# Fitting a minibinder to a DUF3168 protein

This site on a DUF3168 domain-containing protein from Lactobacillaceae poses a problem of mixed chemistry. Its strands and adjoining loops carry both hydrophobic and acidic side chains, so a binder must cover greasy surface without stranding charges away from water.

Target sequence: MTSPMNMLLNSIRDSLKTGDIPVKSRLPDATVPEPFIVIGTHFDDDAPSGKNGYEVLTTDLQIDLFYSIDSRTALEETIYSVKAQIKHATPQITRVTSNTITDDSVGRDVYHVIFIVTAII

Starting binder, 65 residues: SRRVRQLLNTLRFAYERYGGNEDLSPEEVDEILRRSKPANQAAEVFGLTEEEFIEARREFIRSLQ

The predicted pose of the binder on its target:
């Protein structure tokens, strides 16, 4: 039996497969070129569980996009597209927000977009 | 808190980039995370206070046990 969190993650993965950006389950090593998306299963251990027996429960999860520093315009188009793919992956998703930072951990600057996905489980 | 939890994945990415399989002391891990540009930027955009950032680093380090 697949947990509600894993079902949510599968829906998001299926939706993102319609795009051209590879989806990884772990952060790849520094030799893997941008762009890629990371959806880690370790985050669902921190998700709110059904502790309130009669209330609608919500959870947040994080999805990370790593993207070339070359064009902010191309990044913004990609954020728009990826956000739409996530938001429409399942009706359980109620909100998707994004924040963009610069990541230099691979010896070069890349954009790192942090999507926070709020869903009803 | 939600802001602390949101930072944990970015802290994990920073840790993994510095060879997270190595046998680092908790103090060495904390210094790496404290100085990490992506970790500091994420803390800022999520609105963490300095105390919350310290707590997030401590919580992440405990998770490595």
């Amino acid at each position: 039996m697949t947990s509600p969190m894993n079902m949510l993650l599968n829906s998001i993965r299926d939706s993102l497969k319609t795009g051209d950006i590879p989806v990884k389950s772990r952060l790849p090593d520094a030799t893997v070129p941008e762009p890629f998306i990371v959806i880690g299963t370790h985050f669902d251990d921190d998700a709110p569980s059904g502790k309130n027996g009669y209330e609608v429960l919500t959870t947040d999860l994080q999805i990370d996009l790593f993207y070339s520093i070359d064009s902010r315009t191309a990044l913004e188009e990609t954020i728009y597209s990826v956000k739409a793919q996530i938001k429409h992956a399942t009706p359980q998703i109620t909100r998707v927000t994004s924040n963009t930072i610069t990541d230099d951990s691979v010896g070069r600057d890349v954009y790192h977009v942090i999507f926070i996905v709020t869903a009803i489980i | 808190s939600r802001r602390v939890r949101q930072l944990l994945n970015t802290l994990r990415f920073a840790y993994e980039r510095y060879g997270g399989n190595e046998d680092l002391s908790p103090e060495e891990v904390d210094e790496i995370l404290r100085r990490s540009k992506p970790a500091n930027q994420a803390a800022e955009v999520f609105g963490l206070t300095e105390e919350e950032f310290i707590e997030a680093r401590r919580e992440f380090i405990r998770s490595l046990q």

The binder meets the site with its first and third helices. Every structure and binding effect here is computed rather than measured. Residues belong to the binder unless marked as the target's.

## Glu16 to Leu

Does Glu16 to Leu damage binding?

Prediction: It doesn't; binding is stable. In the first helix, Glu16 only grazes target Leu27, and leucine finds no lasting contact, so little seems at stake. The starting design remains the running best.

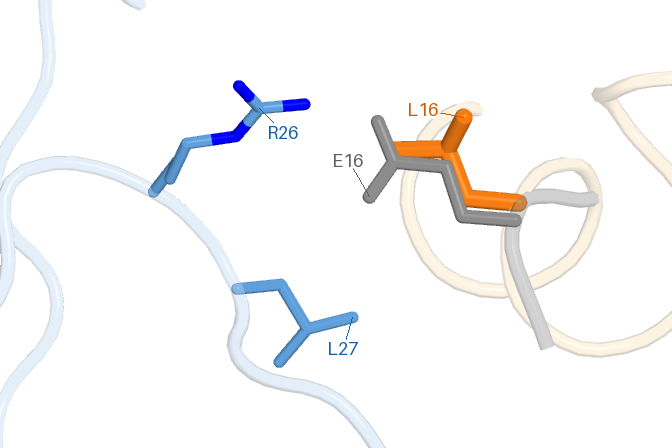
Glu16 to Leu near target Arg26 and Leu27, with the old side chain gray, the new one orange and target residues blue. Each close-up shows one of several predicted models, with close polar atoms joined by dashes; the text counts only contacts that most of the models share.

## Phe13 to Trp

Does Phe13 to Trp strengthen the binder's hold?

Prediction: No, binding gets far weaker. From the first helix, Phe13 rests against target Leu27, Asp64, Phe66 and His112. The variant cannot be placed reliably, perhaps because the larger ring crowds this patch. Phe13 stays.

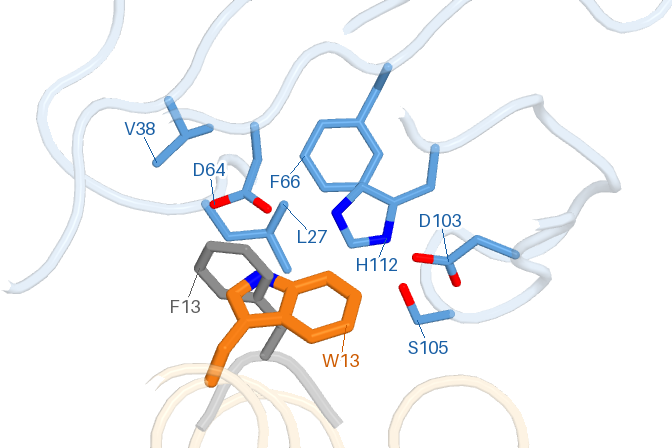
Phe13 to Trp among target Leu27, Asp64, Phe66 and His112.

## Ala42 to Asp

Would Ala42 to Asp compromise the hold?

Prediction: Yes, probably severely. Ala42, in the third helix, brushes target Ile101 and Ile114. With aspartate, no dependable complex emerges, plausibly because a charge beside these hydrocarbons loses water without gaining a partner. Ala42 stays.

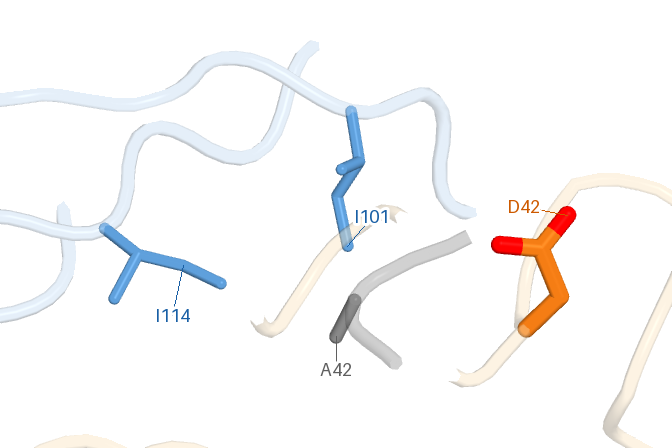
Ala42 to Asp, overlaid on the earlier pose, near target Ile101 and Ile114.

## Val45 to Ala

Would Val45 to Ala make the design bind any differently?

Prediction: Yes, much more weakly. Val45, in the third helix, lies against target Asn99 and Ile101. Alanine leaves the binder's placement uncertain and is not kept. It may be too short to cover this surface.

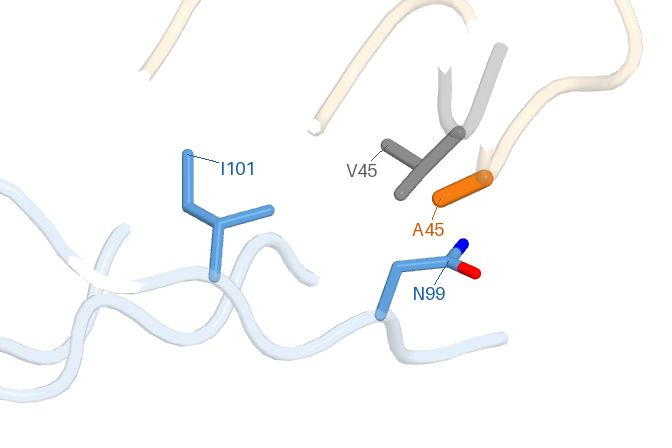
Val45 to Ala beside target Asn99 and Ile101.

## Phe13 to Arg

Is Phe13 to Arg a gain, a loss or neutral for binding?

Prediction: A large loss, with no trustworthy bound arrangement. Although target Asp64 is nearby, a long, charged side chain probably suits target Leu27 and Phe66 less well than the nonpolar ring does. The variant is dropped.

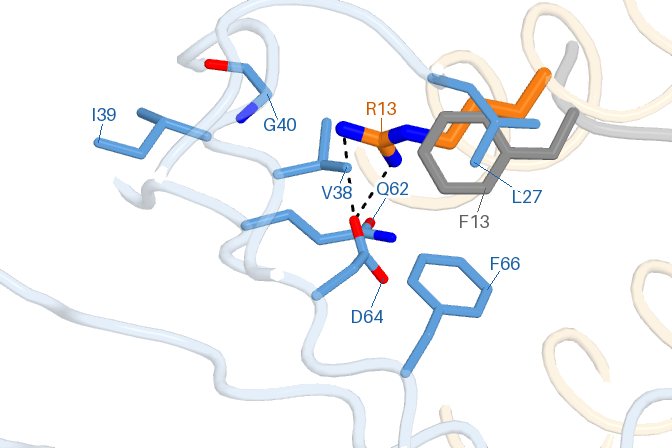
Phe13 to Arg among target Leu27, Val38, Asp64 and Phe66.

## Arg5 to His, Glu16 to Leu and Tyr18 to His

What do these first-helix substitutions together do to the strength of the complex?

Prediction: Nothing notable. His5 meets target Phe43 as arginine does, Leu16 settles against target Leu27, and His18 skims target Ser105, where tyrosine has no stable contact. Among other shifts, Asn9 gains a hydrogen bond to target Asp64 while Arg17 loses one to target Ser105. The changes may cancel out, and the running best stands.

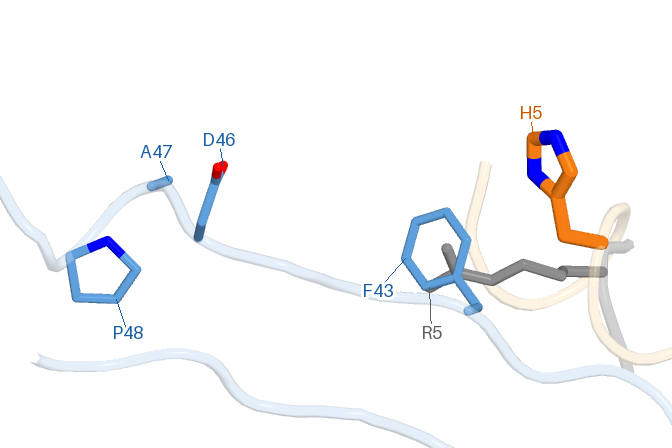
Arg5 to His near target Phe43, Asp46 and Pro48.

## Arg2 to Lys

Does Arg2 to Lys harm binding?

Prediction: It doesn't; binding holds steady. Either residue forms a salt bridge from the start of the first helix to target Asp60. Lysine avoids arginine's close approach to the like-charged target Arg95, but without evident benefit, so Arg2 stays.

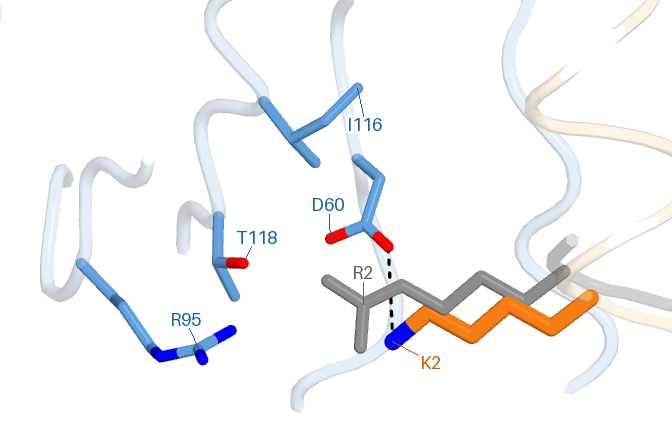
Arg2 to Lys near target Asp60 and Arg95.

## Lys37 to Tyr

Does Lys37 to Tyr tighten the binder's grip?

Prediction: No, binding weakens greatly. Lys37, in the third helix, leans on target Asp104, whereas the variant has no well-defined position. A flexible, positive side chain may suit this acidic loop better than a stiff ring. Lys37 stays.

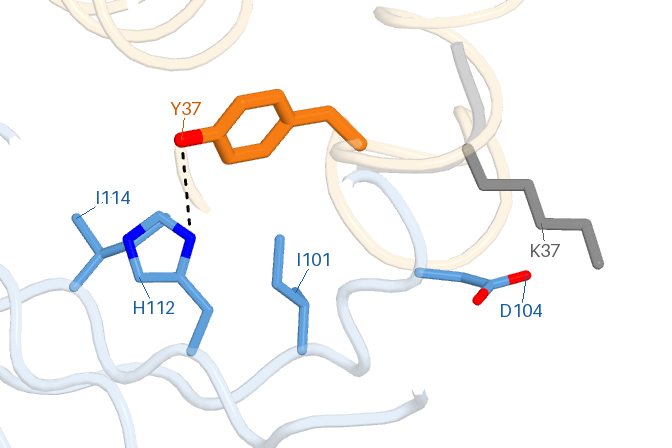
Lys37 to Tyr with target Ile101, Asp104, His112 and Ile114.

## Gln6 to His, Glu16 to Leu and Tyr18 to His

Would this combination in the first helix compromise the hold?

Prediction: Unlikely; the hold probably tightens. His6 keeps glutamine's contact with target Ile116 and adds a hydrogen bond to target Gln62. Leu16 lies against target Leu27, and His18 hydrogen-bonds to target Ser105, which Arg17 leaves as it gains target Phe66 and Asp103.

Histidine offers both a flat packing face and hydrogen bonding, a plausible match for a mixed surface. The earlier neutral combination also contains Leu16 and His18, which hints at a role for His6, but no variant isolates it. All three enter the running best.

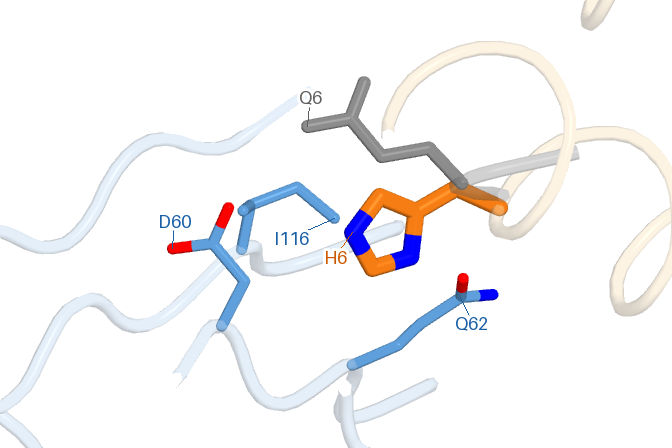
Gln6 to His beside target Asp60, Gln62 and Ile116.

## Ala42 to Asp in the new background

Would Ala42 to Asp bind any differently from this running best?

Prediction: Yes, more weakly. Alanine lightly touches target Ile101, while aspartate has no settled partner and the binder sits differently. A charge again seems unwelcome here, and Ala42 stays.

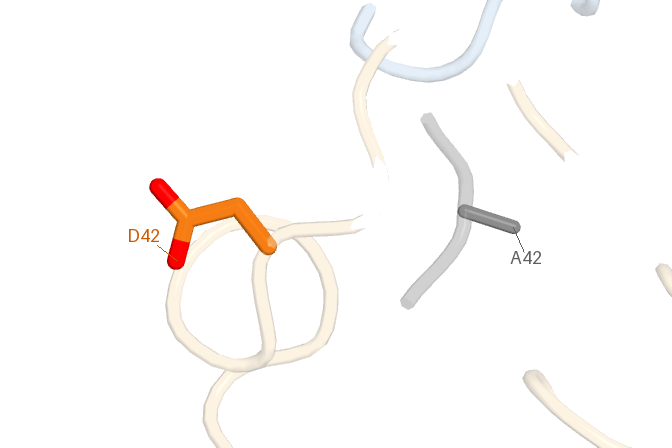
Ala42 to Asp, with the previous binder overlaid on the new pose.

## Phe13 to Leu

Does Phe13 to Leu count as a gain, a loss or neutral?

Prediction: A gain. In the running best, Phe13 meets target Leu27, Val38, Asp64 and Phe66, of which leucine keeps Leu27 and Asp64. Contacts alone do not explain the improvement, but the tryptophan and arginine results suggest that a compact nonpolar side chain fits more easily. Leu13 is carried forward.

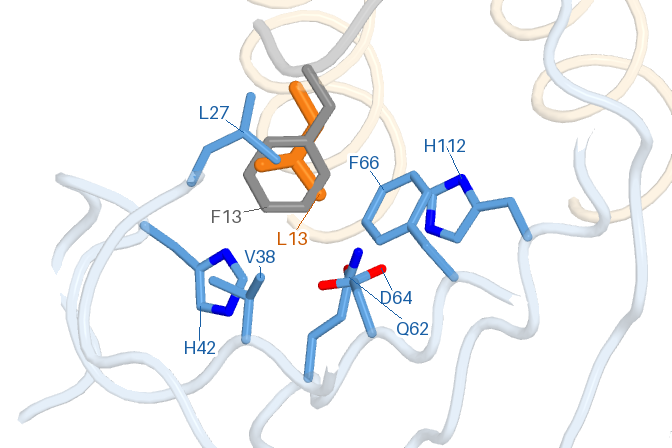
Phe13 to Leu among target Leu27, Val38, Asp64 and Phe66.

## Arg17 to Ile, His18 to Tyr and Val45 to Ile

What does this set of substitutions do to the strength of the complex?

Prediction: It weakens it sharply, leaving no credible bound structure. Beforehand, Arg17 lies along target Leu27, Phe66 and Val106 and forms a salt bridge with target Asp103. His18 hydrogen-bonds to target Ser105, and Val45 meets target Asn99. Isoleucine cannot make the salt bridge, but any of the substitutions could contribute. None is kept.

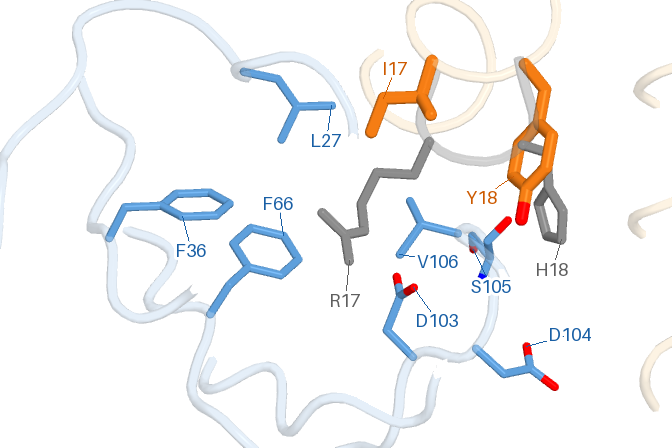
Arg17 to Ile and His18 to Tyr, overlaid on the earlier pose, near target Leu27, Phe66, Asp103 and Ser105.

## Thr10 to Asn

Does Thr10 to Asn damage binding?

Prediction: It doesn't; binding improves. Both side chains hydrogen-bond from the first helix to target Gln62. His6 loses its own bond to that residue, and Arg2 loses packing against target Asp60, so the contacts leave the gain unexplained. Asn10 joins the running best.

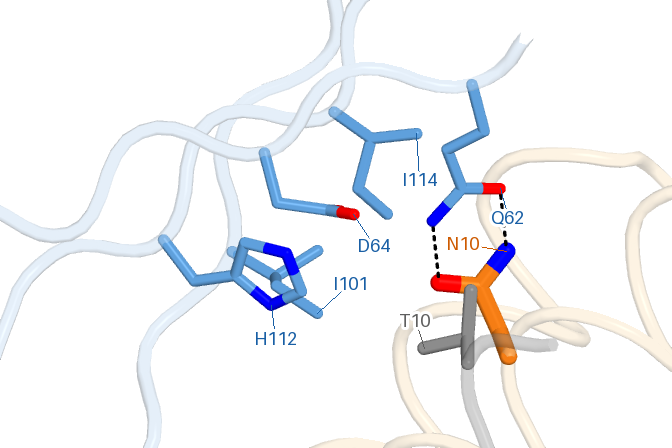
Thr10 to Asn near target Gln62, Asp64 and Ile114.

## Val45 to Phe

Does Val45 to Phe strengthen the hold?

Prediction: No, binding becomes much weaker. Phenylalanine still meets target Asn99, but neighbouring Phe46 loses contact with target Ile114. The ring may push the helix out of place, and together with the alanine result this suggests a narrow size preference. Val45 stays.

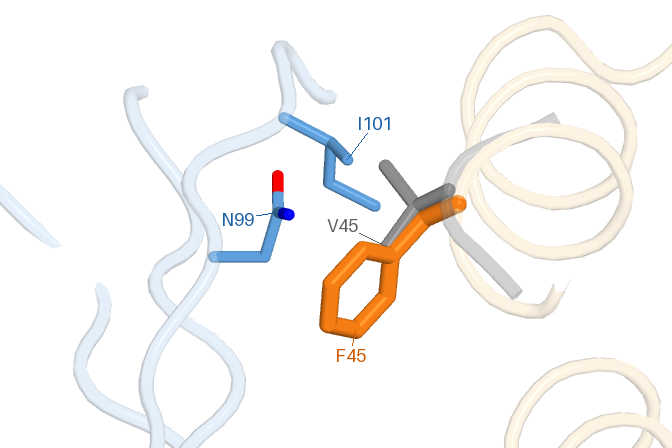
Val45 to Phe beside target Asn99 and Ile101.

## Gln41 to Tyr

Would Gln41 to Tyr loosen the binder's grip?

Prediction: Yes, probably by a great deal. From the third helix, Gln41 covers target Ile101 and hydrogen-bonds to the backbone of target Thr102. With tyrosine the docking is unresolved, possibly because the ring cannot reproduce the amide's geometry. Gln41 stays.

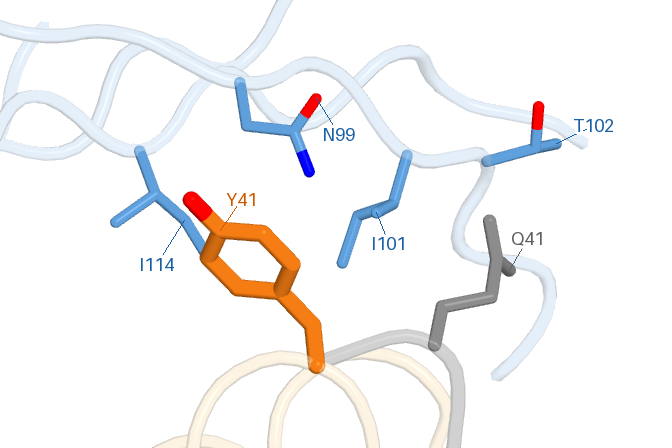
Gln41 to Tyr near target Ile101 and Thr102.

## Arg5 to Lys, Arg17 to Lys and Gln41 to Val

Would this variant bind any differently from the running best?

Prediction: Yes, far more weakly, and its placement is unreliable. Arg5 has no persistent contact in the running best, but Arg17 pairs with target Asp103 and Gln41 bonds to target Thr102. Lysine keeps arginine's charge without its flat end, and valine cannot replace glutamine's hydrogen bond. Their effects cannot be separated, and all three are dropped.

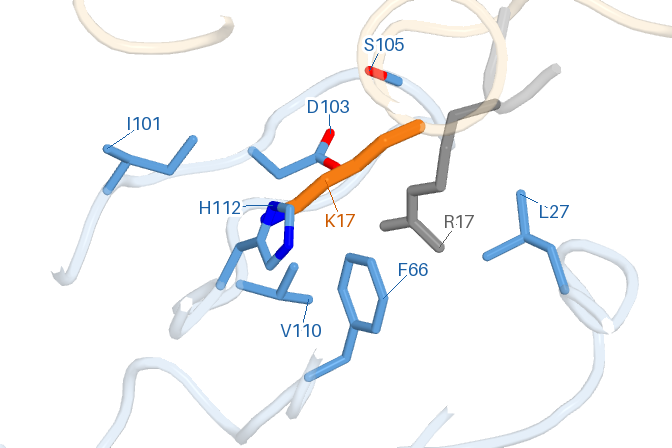
Arg17 to Lys, overlaid on the earlier pose, near target Leu27, Phe66 and Asp103.

## Asn9 to Trp

Is Asn9 to Trp a gain, a loss or neutral?

Prediction: Neutral. Asn9, in the first helix, just reaches target Phe43 and Gln62. Tryptophan spreads over target Gly40, Thr41 and Gln62 and hydrogen-bonds to target Asp64. Arg2 regains packing against target Asp60 and His6 its bond to target Gln62, but Phe46 loses target Ile114, perhaps offsetting these additions. Asn9 stays.

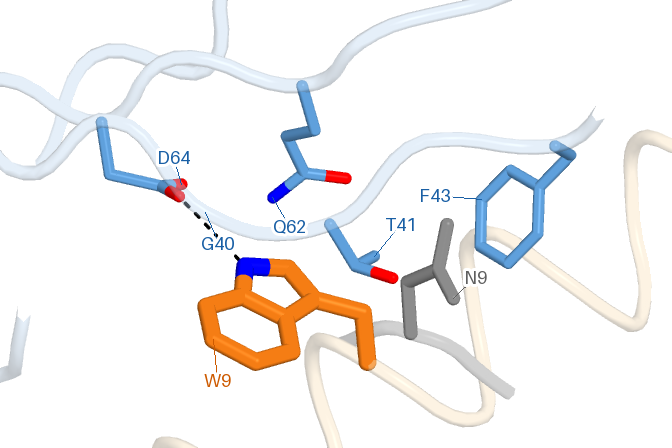
Asn9 to Trp near target Gly40, Thr41, Gln62 and Asp64.

## What this target wants from a binder

The best design carries Gln6 to His, Thr10 to Asn, Phe13 to Leu, Glu16 to Leu and Tyr18 to His. It is predicted to bind far better than the start, with a confidently modelled interface.

Final sequence: SRRVRHLLNNLRLAYLRHGGNEDLSPEEVDEILRRSKPANQAAEVFGLTEEEFIEARREFIRSLQ

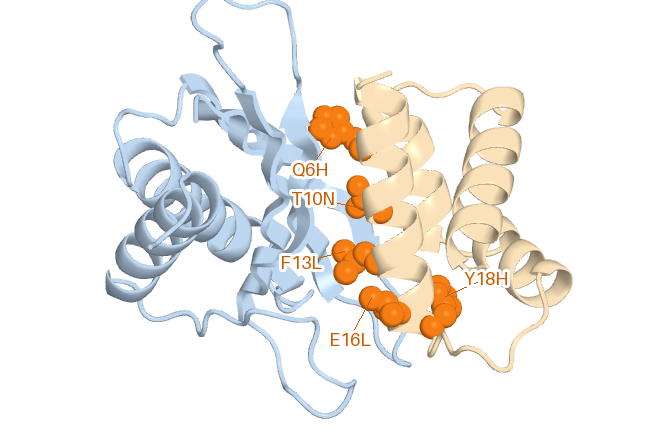
The final complex, with the target pale blue, the binder pale orange and the substituted side chains as orange spheres.

On the first helix, the predictions favor a compact hydrophobic residue at position 13 against target Leu27, and a positive charge at position 2 for target Asp60. They also favor a design with Asn10 bonding to target Gln62, His6 against target Asp60 and Ile116, Arg17 pairing with target Asp103, and His18 beside target Ser105, although the last three positions are varied only in combinations.

On the third helix, they favor keeping flexible, positive Lys37 by target Asp104, the Gln41 amide at the backbone of target Thr102, small, uncharged Ala42, and mid-sized Val45 against target Asn99. Phe46, never varied, covers target Ile114 and Ile116.

They disfavor extra bulk or positive charge at position 13, aspartate at 42, alanine at 45, and the aromatic rings tried at 37, 41 and 45. Added contact alone does not ensure stronger predicted binding.